# Substitutions in a nanobody designed against FlgN

The target was the flagellar protein FlgN from Alphaproteobacteria.

Target sequence: MSHTPPLRDSLRQMLALLEGERQALAAMDMERIVTCADGKMNLCAVMERCTKAELDEECHGLLDAVKRLNEINRKLRNLIAANLQSRLSALTGSAGLYHGAVAEMPR

Starting nanobody sequence: EVQLLESGGGLVQPGGSLRLSCAASGFISEFSVMSWVRQAPGKGPEWVSGILVVDDDTYYADSVKGRFTISRDNSKNTLYLQMNSLRAEDTAVYYCAKASFFGDPGSPDYRGQGTLVTVSS

Predicted complex (target, then binder):
């Protein structure tokens, strides 16, 4: 077995990770949100070694599901970041913790 | 290593149009997102649009949806942003960026030096 998971398994893991992130966002569990971001980076690194030729029919369906959930999570992160940025602006300009790509991380 | 070079910025009237280009060099994985991020004076970066390399699926911030179109020419490794119906609030330095699909659009793996777009008031 390769030490690199196949694309299908990586997409399945990404979907599970994004479901966990959605739950963390709904609970405003910032530590889990950060942990999920690390997991996404790791899976993205694995996926970057894959090619388009590895996209079978199941992978297309998984990719579509991953895209949809990622968009939902992006919107949730943006709402959370806007709220945190408003609170941070009231204190001082430590924007790096709560801002944009970071709200997007966050972000 | 990836290098990104933006061009096409300039001064334009409200309601006008501009097309930004970004020449990429180096290897861009099929599971990368190429994107445009802008930064207005005195503000933080704002993600504008992205395109997933593997299938050219496109994504837009709500503030630009319907006015901006992202596209890409894989044979030239070039990213484009067609900007129509420009408004004063679109004034910003526009950066071309590469990130992983699930990464931080505002903290991309690679970013260019930017191209200034000024929409006159």
């Amino acid at each position: 077995m390769s030490h690199t998971p196949p694309l299908r398994d990586s997409l399945r893991q990404m979907l599970a990770l994004l479901e966990g992130e959605r739950q963390a966002l709904a609970a405003m569990d910032m530590e889990r949100i950060v942990t999920c971001a690390d997991g996404k980076m790791n899976l993205c690194a694995v996926m970057e070694r894959c090619t388009k030729a590895e996209l079978d029919e199941e992978c297309h369906g998984l990719l579509d599901a991953v895209k949809r959930l990622n968009e939902i999570n992006r919107k949730l992160r943006n709402l959370i970041a806007a709220n945190l940025q408003s609170r941070l602006s009231a204190l001082t300009g430590s924007a790096g913790l709560y801002h944009g790509a970071v709200a997007e991380m966050p972000r | 290593e990836v290098q990104l070079l933006e061009s096409g910025g300039g001064l334009v009237q409200p309601g006008g149009s501009l097309r930004l280009s970004c020449a990429a060099s180096g290897f861009i994985s099929e599971f990368s997102v190429m994107s445009w991020v802008r930064q207005a004076p005195g503000k933080g970066p704002e993600w504008v649009s992205g395109i997933l390399v593997v299938d050219d699926d496109t994504y837009y911030a709500d503030s630009v949806k319907g006015r901006f179109t992202i596209s890409r020419d894989n044979s030239k490794n070039t990213l484009y942003l067609q900007m129509n119906s420009l408004r004063a609030e679109d004034t910003a330095v526009y950066y071309c960026a590469k990130a992983s699909f699930f990464g931080d659009p505002g903290s991309p793996d690679y970013r260019g030096q930017g191209t200034l777009v000024t929409v006159s008031s």

All structures and binding outcomes described here were predicted computationally, not measured.

## Round 1: S100Y, F101S, P105K, G106W

Together, S100Y, F101S, P105K and G106W in the binder's CDR3 (numbered sequentially along the chain) were predicted to diminish binding sharply. Binder F101 had rested against target K67, while S100 and P105 made only glancing contacts. The variant could not be placed reliably, perhaps because it lost an aromatic ring and gained bulk nearby. The starting design remained the running best.

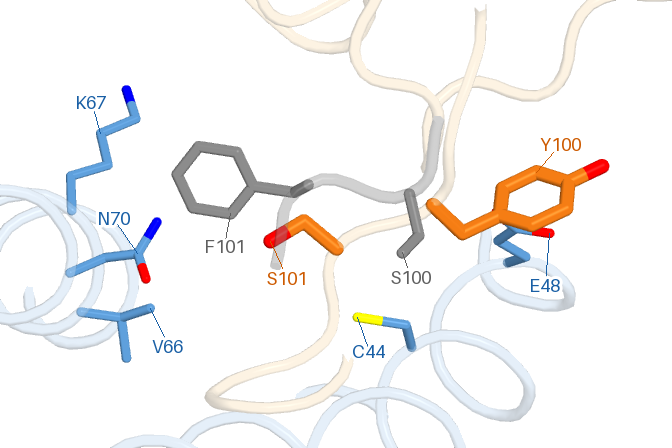
S100Y and F101S overlaid on the earlier pose near target C44, E48 and K67, with old side chains gray, new ones orange and target residues blue. The close-ups each come from a single predicted structure, whose polar contacts are dashed; the text goes by what most predictions agree on, which may be fewer bonds.

## Round 2: D55Y, F102M, D109A

Predicted affinity was far lower with D55Y, F102M and D109A, which were discarded. Binder D55 had formed a salt bridge with target K67, and binder F102 had occupied a largely hydrophobic patch including target M14, L18, C44, M47 and V66. No dependable pose emerged. Tyrosine lacks the aspartate's charge, and flexible methionine may fill the patch less well than a flat ring.

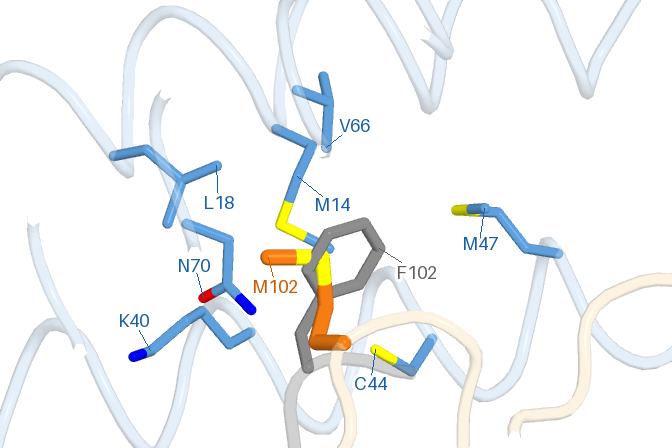
F102M among target M14, L18, C44, M47 and V66.

## Round 3: S29D, L52I, V54I, F102H

The combination of S29D, L52I, V54I and F102H came out far behind in the prediction and was dropped. Its placement was uncertain, but the old contacts suggested possible causes. Binder S29 had lain against target E48, which could repel an aspartate, and histidine put a polar ring where phenylalanine had met hydrophobic side chains.

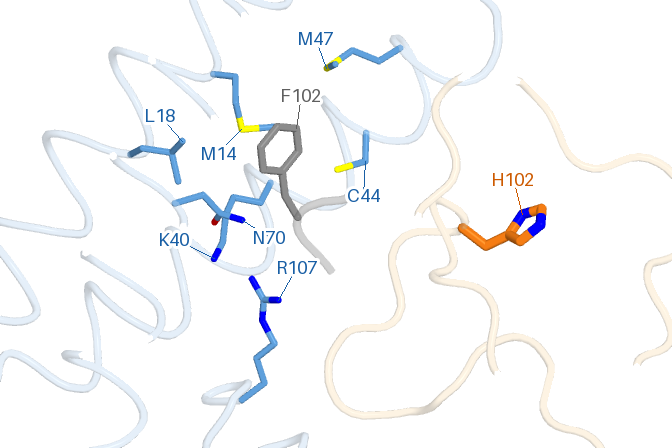
F102H overlaid on the earlier pose near target M14, L18, C44 and M47.

## Round 4: F27K, S100N

F27K and S100N were jointly predicted to boost binding, and the variant became the running best. Binder position 27 had no stable target contact before or after. Binder S100 had only grazed target C44 and E48, whereas the longer N100 packed against C44.

The binder also shifted, bringing its F31 against target T51 and its F101 against target M47 and V66. Binder F102 left target V66, and binder D57 lost its packing against target K67 but kept the salt bridge. The predicted gain could not be assigned to either substitution alone.

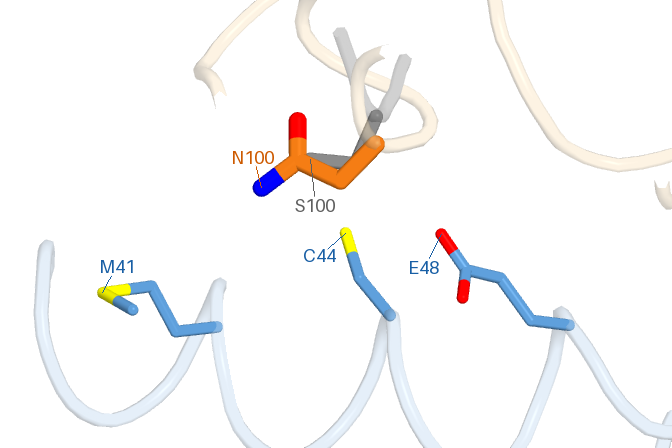
S100N beside target M41, C44 and E48.

## Round 5: F31V, K98Y, N100F, F102N

F31V, K98Y, N100F and F102N were predicted to be strongly deleterious and were not kept. Binder F31 had nestled among target L7, M47, C50, T51 and L55, and binder K98 had formed a salt bridge with target E48. Removing that charge along with the rings of F31 and F102 plausibly explained why no reliable pose was found.

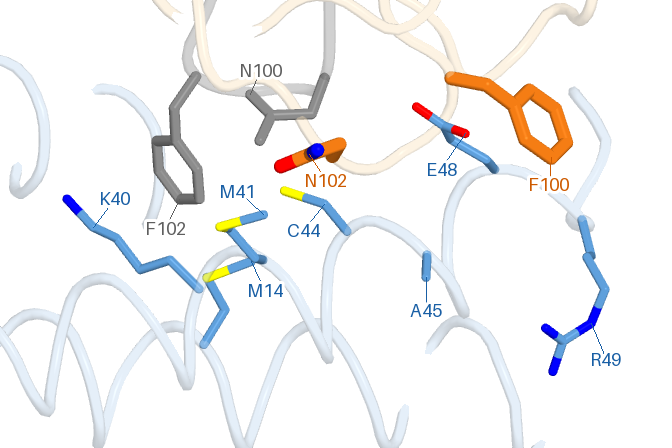
F102N and N100F overlaid on the earlier pose near target M14, K40, M41 and C44.

## Round 6: S32M, L52V, Y59A

With S32M, L52V and Y59A, predicted affinity fell far below that of the running best, which stayed in place. Binder S32 had only brushed target E48, as binder L52 and Y59 had target K67. Such light contacts did not explain the large drop or the variant's uncertain placement.

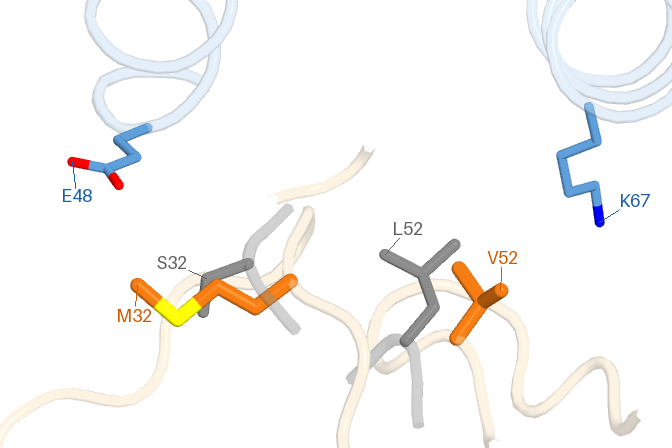
S32M and L52V with target E48 and K67.

## Round 7: S29Y, L52Q

S29Y with L52Q came out behind in the prediction and was set aside. Binder S29 had hydrogen-bonded to the backbone of target E48; the tyrosine lay against target E48 and R49 without that bond. Binder Q52 lost the leucine's faint contact with target K67.

In the shifted pose, binder F101 left target M47 and V66, while binder F102 exchanged target L18 for M47. The tyrosine's added surface may not have made up for these losses.

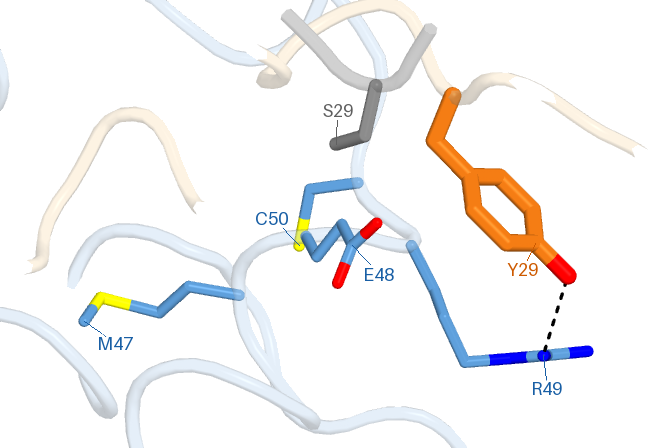
S29Y beside target M47, E48, R49 and C50.

## Round 8: S29Y, K98Y, F101Q, F102E

The set S29Y, K98Y, F101Q and F102E was predicted to diminish binding greatly and was rejected. Binder F101 had covered target M47, L63 and V66, next to the patch held by F102. The variant had no trustworthy pose. Glutamine and glutamate are costly to remove from water, so they probably suited this nonpolar surface poorly, and the lysine that paired with target E48 was also gone.

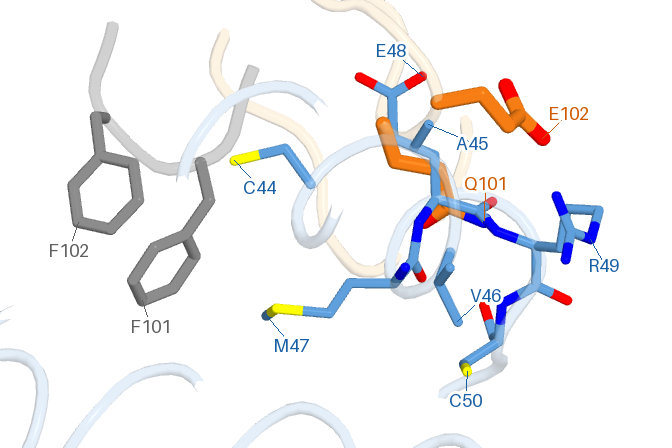
F101Q and F102E overlaid on the earlier pose near target C44, M47 and E48.

## Round 9: S29R, D57L, Y59E, F102Y

Predicted affinity was much lower after S29R, D57L, Y59E and F102Y, so none was retained. Leucine could not preserve the salt bridge from binder D57 to target K67, and the tyrosine's hydroxyl may have been hard to accommodate near target M14 and L18. With several changes and no reliable pose, the cost of that hydroxyl remained unknown.

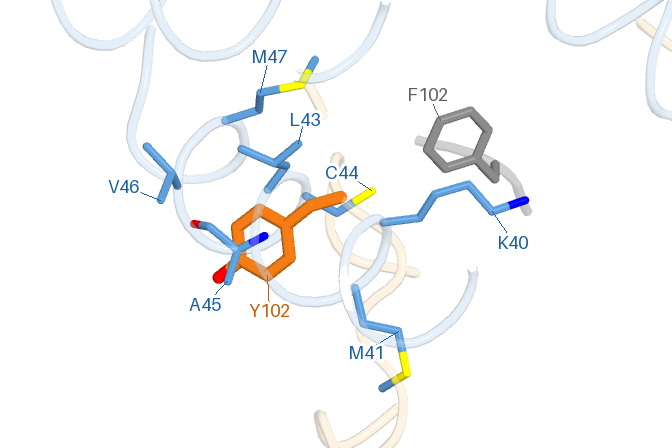
F102Y overlaid on the earlier pose near target K40, M41, C44 and M47.

## Round 10: A99Y, N100F, F102H

A99Y, N100F and F102H finished far behind in the prediction, leaving the running best unchanged. Binder A99 had made no lasting contact, while binder N100 and F102 both met target C44. The variant's position was unresolved. Its added rings may have crowded CDR3, while histidine made position 102 more polar.

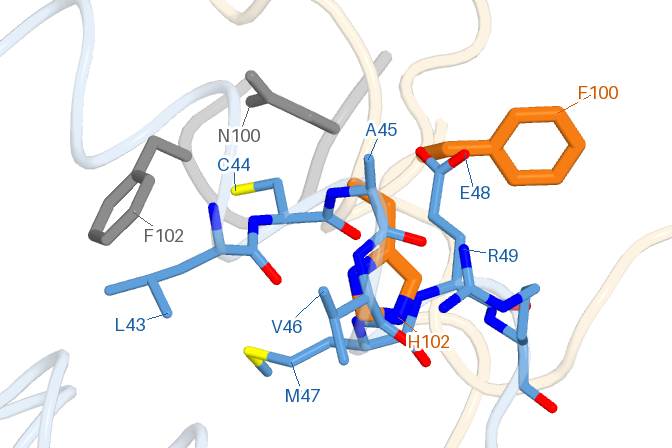
F102H and N100F overlaid on the earlier pose near target C44, M47 and E48.

## Round 11: L52S, D57P, N100G, F101T

L52S, D57P, N100G and F101T were predicted to be highly deleterious and went no further. They removed the binder side chains that had reached target K67 (D57), C44 (N100) and M47, L63 and V66 (F101), and no convincing pose remained. Proline restricts a backbone and glycine loosens it, so loop shape may also have suffered.

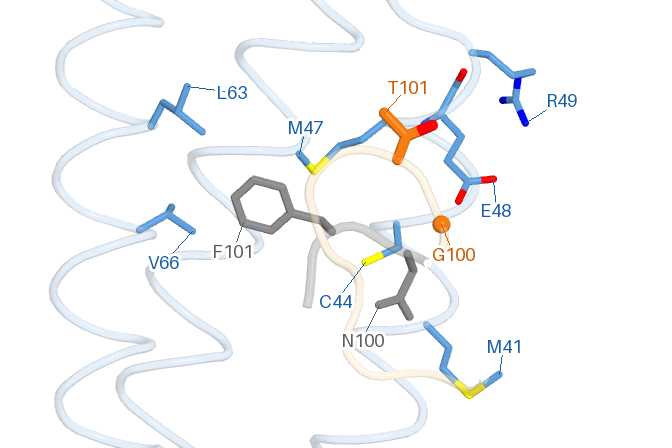
F101T and N100G overlaid on the earlier pose near target C44, M47, L63 and V66.

## Round 12: S29G, N100S

S29G and N100S were predicted to be neutral as a pair and were not adopted. Binder G29 and S100 only skimmed target E48 and C44, respectively, where their predecessors had packed. As the pose moved, binder F31 lost target T51 and L55, while binder F101 gained target K67.

Undoing S100N at no evident cost hinted that F27K had mattered in round 4, although G29 could have compensated.

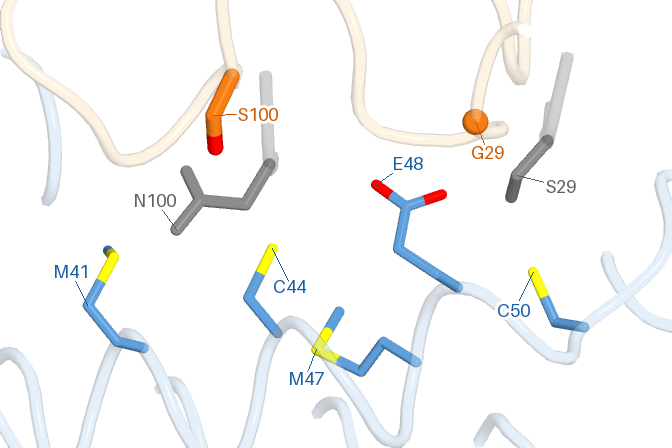
S29G and N100S near target M41, C44, E48 and C50.

## Round 13: S29G, N100S, D109S

Predicted affinity was about the same with S29G, N100S and D109S, and the running best stood. Contacts with target E48 and C44 again became faint. Binder D57 gained packing against target K67, while binder F102 lost target L18 and K40. Binder position 109 had no persistent contact as either residue, consistent with its charge being dispensable.

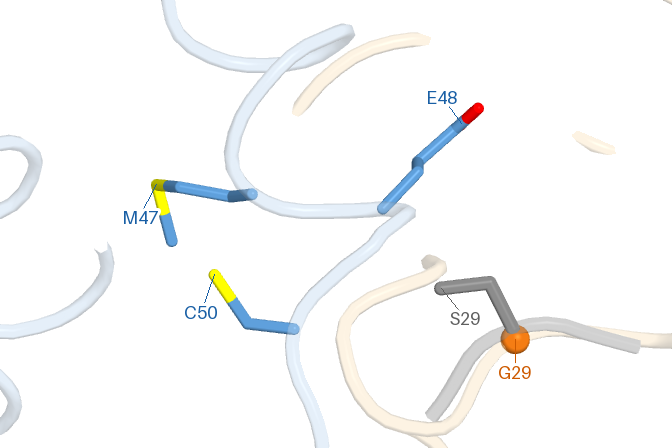
S29G beside target M47, E48 and C50.

## Round 14: K27F, D55N, N100S

K27F, D55N and N100S were predicted to diminish binding severely and were discarded. This variant, which could not be placed with confidence, amounted to the starting design plus D55N. Asparagine resembles aspartate in shape but cannot form its salt bridge with target K67. The starting design had trailed the running best by less, suggesting that this charge mattered beyond the reversal of round 4.

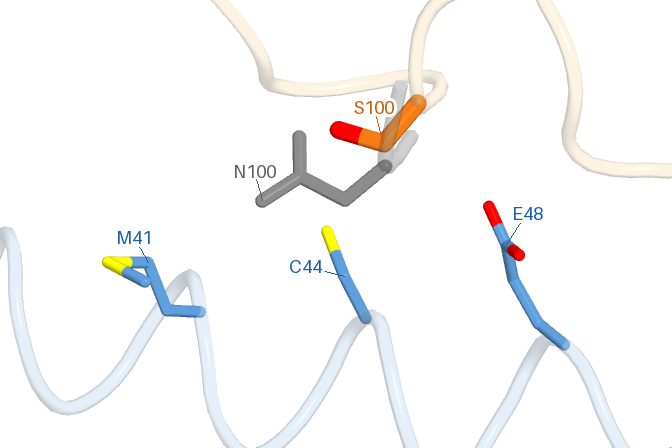
N100S beside target M41, C44 and E48.

## Round 15: Y59Q, F102D

Y59Q and F102D gave a far lower predicted affinity and were dropped. Binder Y59 had scarcely reached target K67, whereas binder F102 had sat against target M14, L18, K40, C44 and N70. No dependable pose was obtained, but a short, charged aspartate in that mostly hydrophobic site seemed the likelier cause.

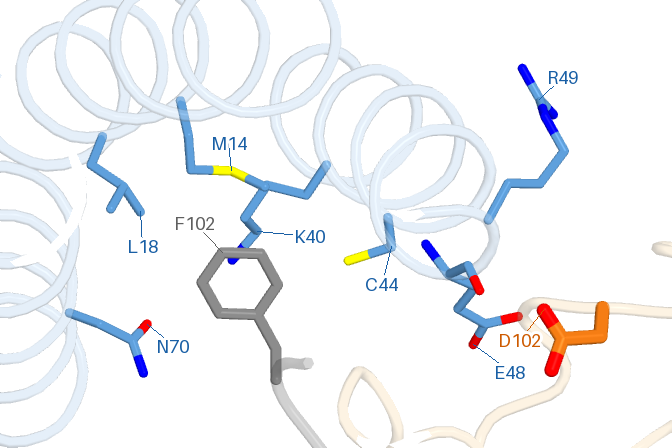
F102D overlaid on the earlier pose near target M14, L18, K40, C44 and N70.

## Round 16: E30I, A99E, G106A

E30I, A99E and G106A came out ahead in the prediction and were carried forward. Binder E30 had leaned on target K52 and hydrogen-bonded to its backbone; I30 instead packed against target L7, C50 and T51. Previously without stable contacts, binder position 99 now formed a salt bridge with target R107, and position 106 grazed target V102.

Binder F31 moved from target L7 and C50 to L11 and L63, binder L52 settled against target K67, and binder S29 lost its hydrogen bond. Both the hydrophobic packing and the new charge pair may have contributed.

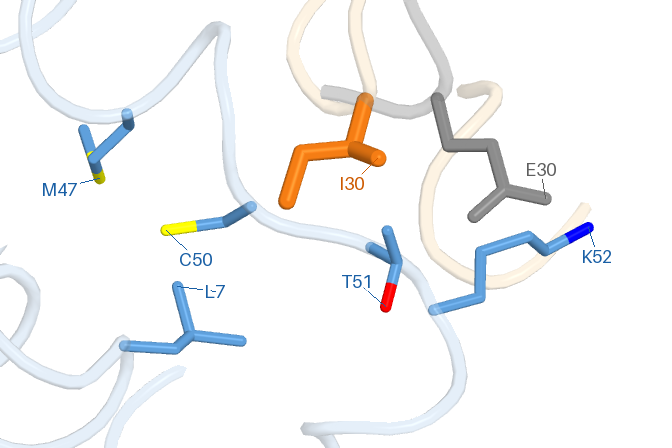
E30I among target L7, C50, T51 and K52.

## Round 17: S29G, P105L, A106G, S107E

S29G, P105L, A106G and S107E were predicted to be beneficial together and entered the running best. Binder P105 had rested on target R107, whereas L105 lay against target R74, whose hydrocarbon stretch can suit a leucine. Binder G29 kept only a slight touch on target E48, and binder G106 and E107 made no stable contact.

Elsewhere, binder D104 gained a salt bridge with target R77 and binder F102 regained target M47. These gains may have helped outweigh the loss of binder E99's salt bridge and of packing between binder W47 and target M105.

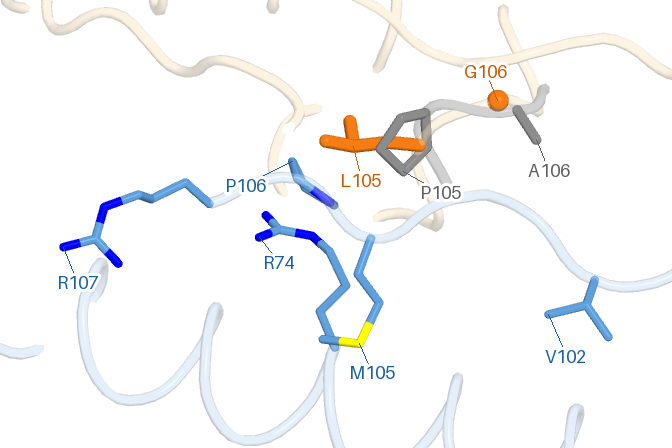
P105L and A106G near target R74, V102, M105 and R107.

## The resulting design

The round 17 variant was the best overall, with a predicted affinity far above that of the start and a confidently modelled interface. It carried F27K, S29G, E30I, A99E, S100N, P105L and S107E.

Final nanobody sequence: EVQLLESGGGLVQPGGSLRLSCAASGKIGIFSVMSWVRQAPGKGPEWVSGILVVDDDTYYADSVKGRFTISRDNSKNTLYLQMNSLRAEDTAVYYCAKENFFGDLGEPDYRGQGTLVTVSS

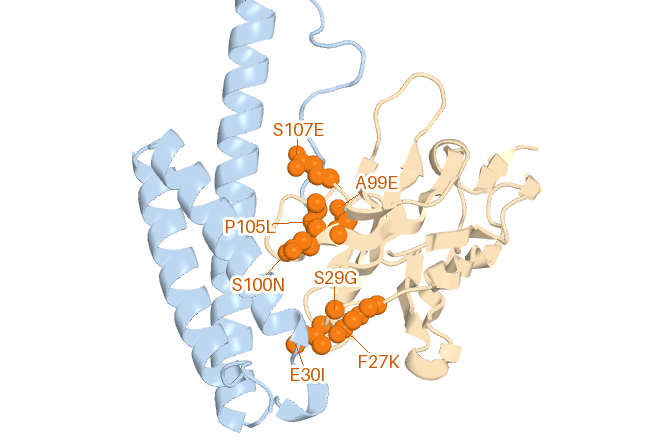
The whole final complex, with the target pale blue, the binder pale orange and side chains that differ from the start as orange spheres.

## What FlgN wants from a binder

The predictions favored a hydrophobic center. Binder F102 lay against target M14, C44, M47 and V66, binder F31 against target L11, M47 and L63, and binder F101 against target K67 and N70. Aliphatic side chains at binder positions 30, 52, 54 and 105 extended this packing, although I30 and L105 were never tested alone.

Around that center, the favored design set acidic side chains opposite basic ones. Binder D55 and D57 paired with target K67, binder D56 with target K52, and binder D104 with target R77. Small residues suited binder position 29 (serine or glycine), and small polar ones position 100 (asparagine or serine).

The predictions argued against replacing binder F31, F101 or F102, removing the charge of D55 or D57, or putting large side chains at positions 29 and 100. Every variant lacking F102 fell far behind, even with methionine or tyrosine there. Each also carried other substitutions, so the case for keeping this phenylalanine rested on a consistent pattern rather than an isolated test.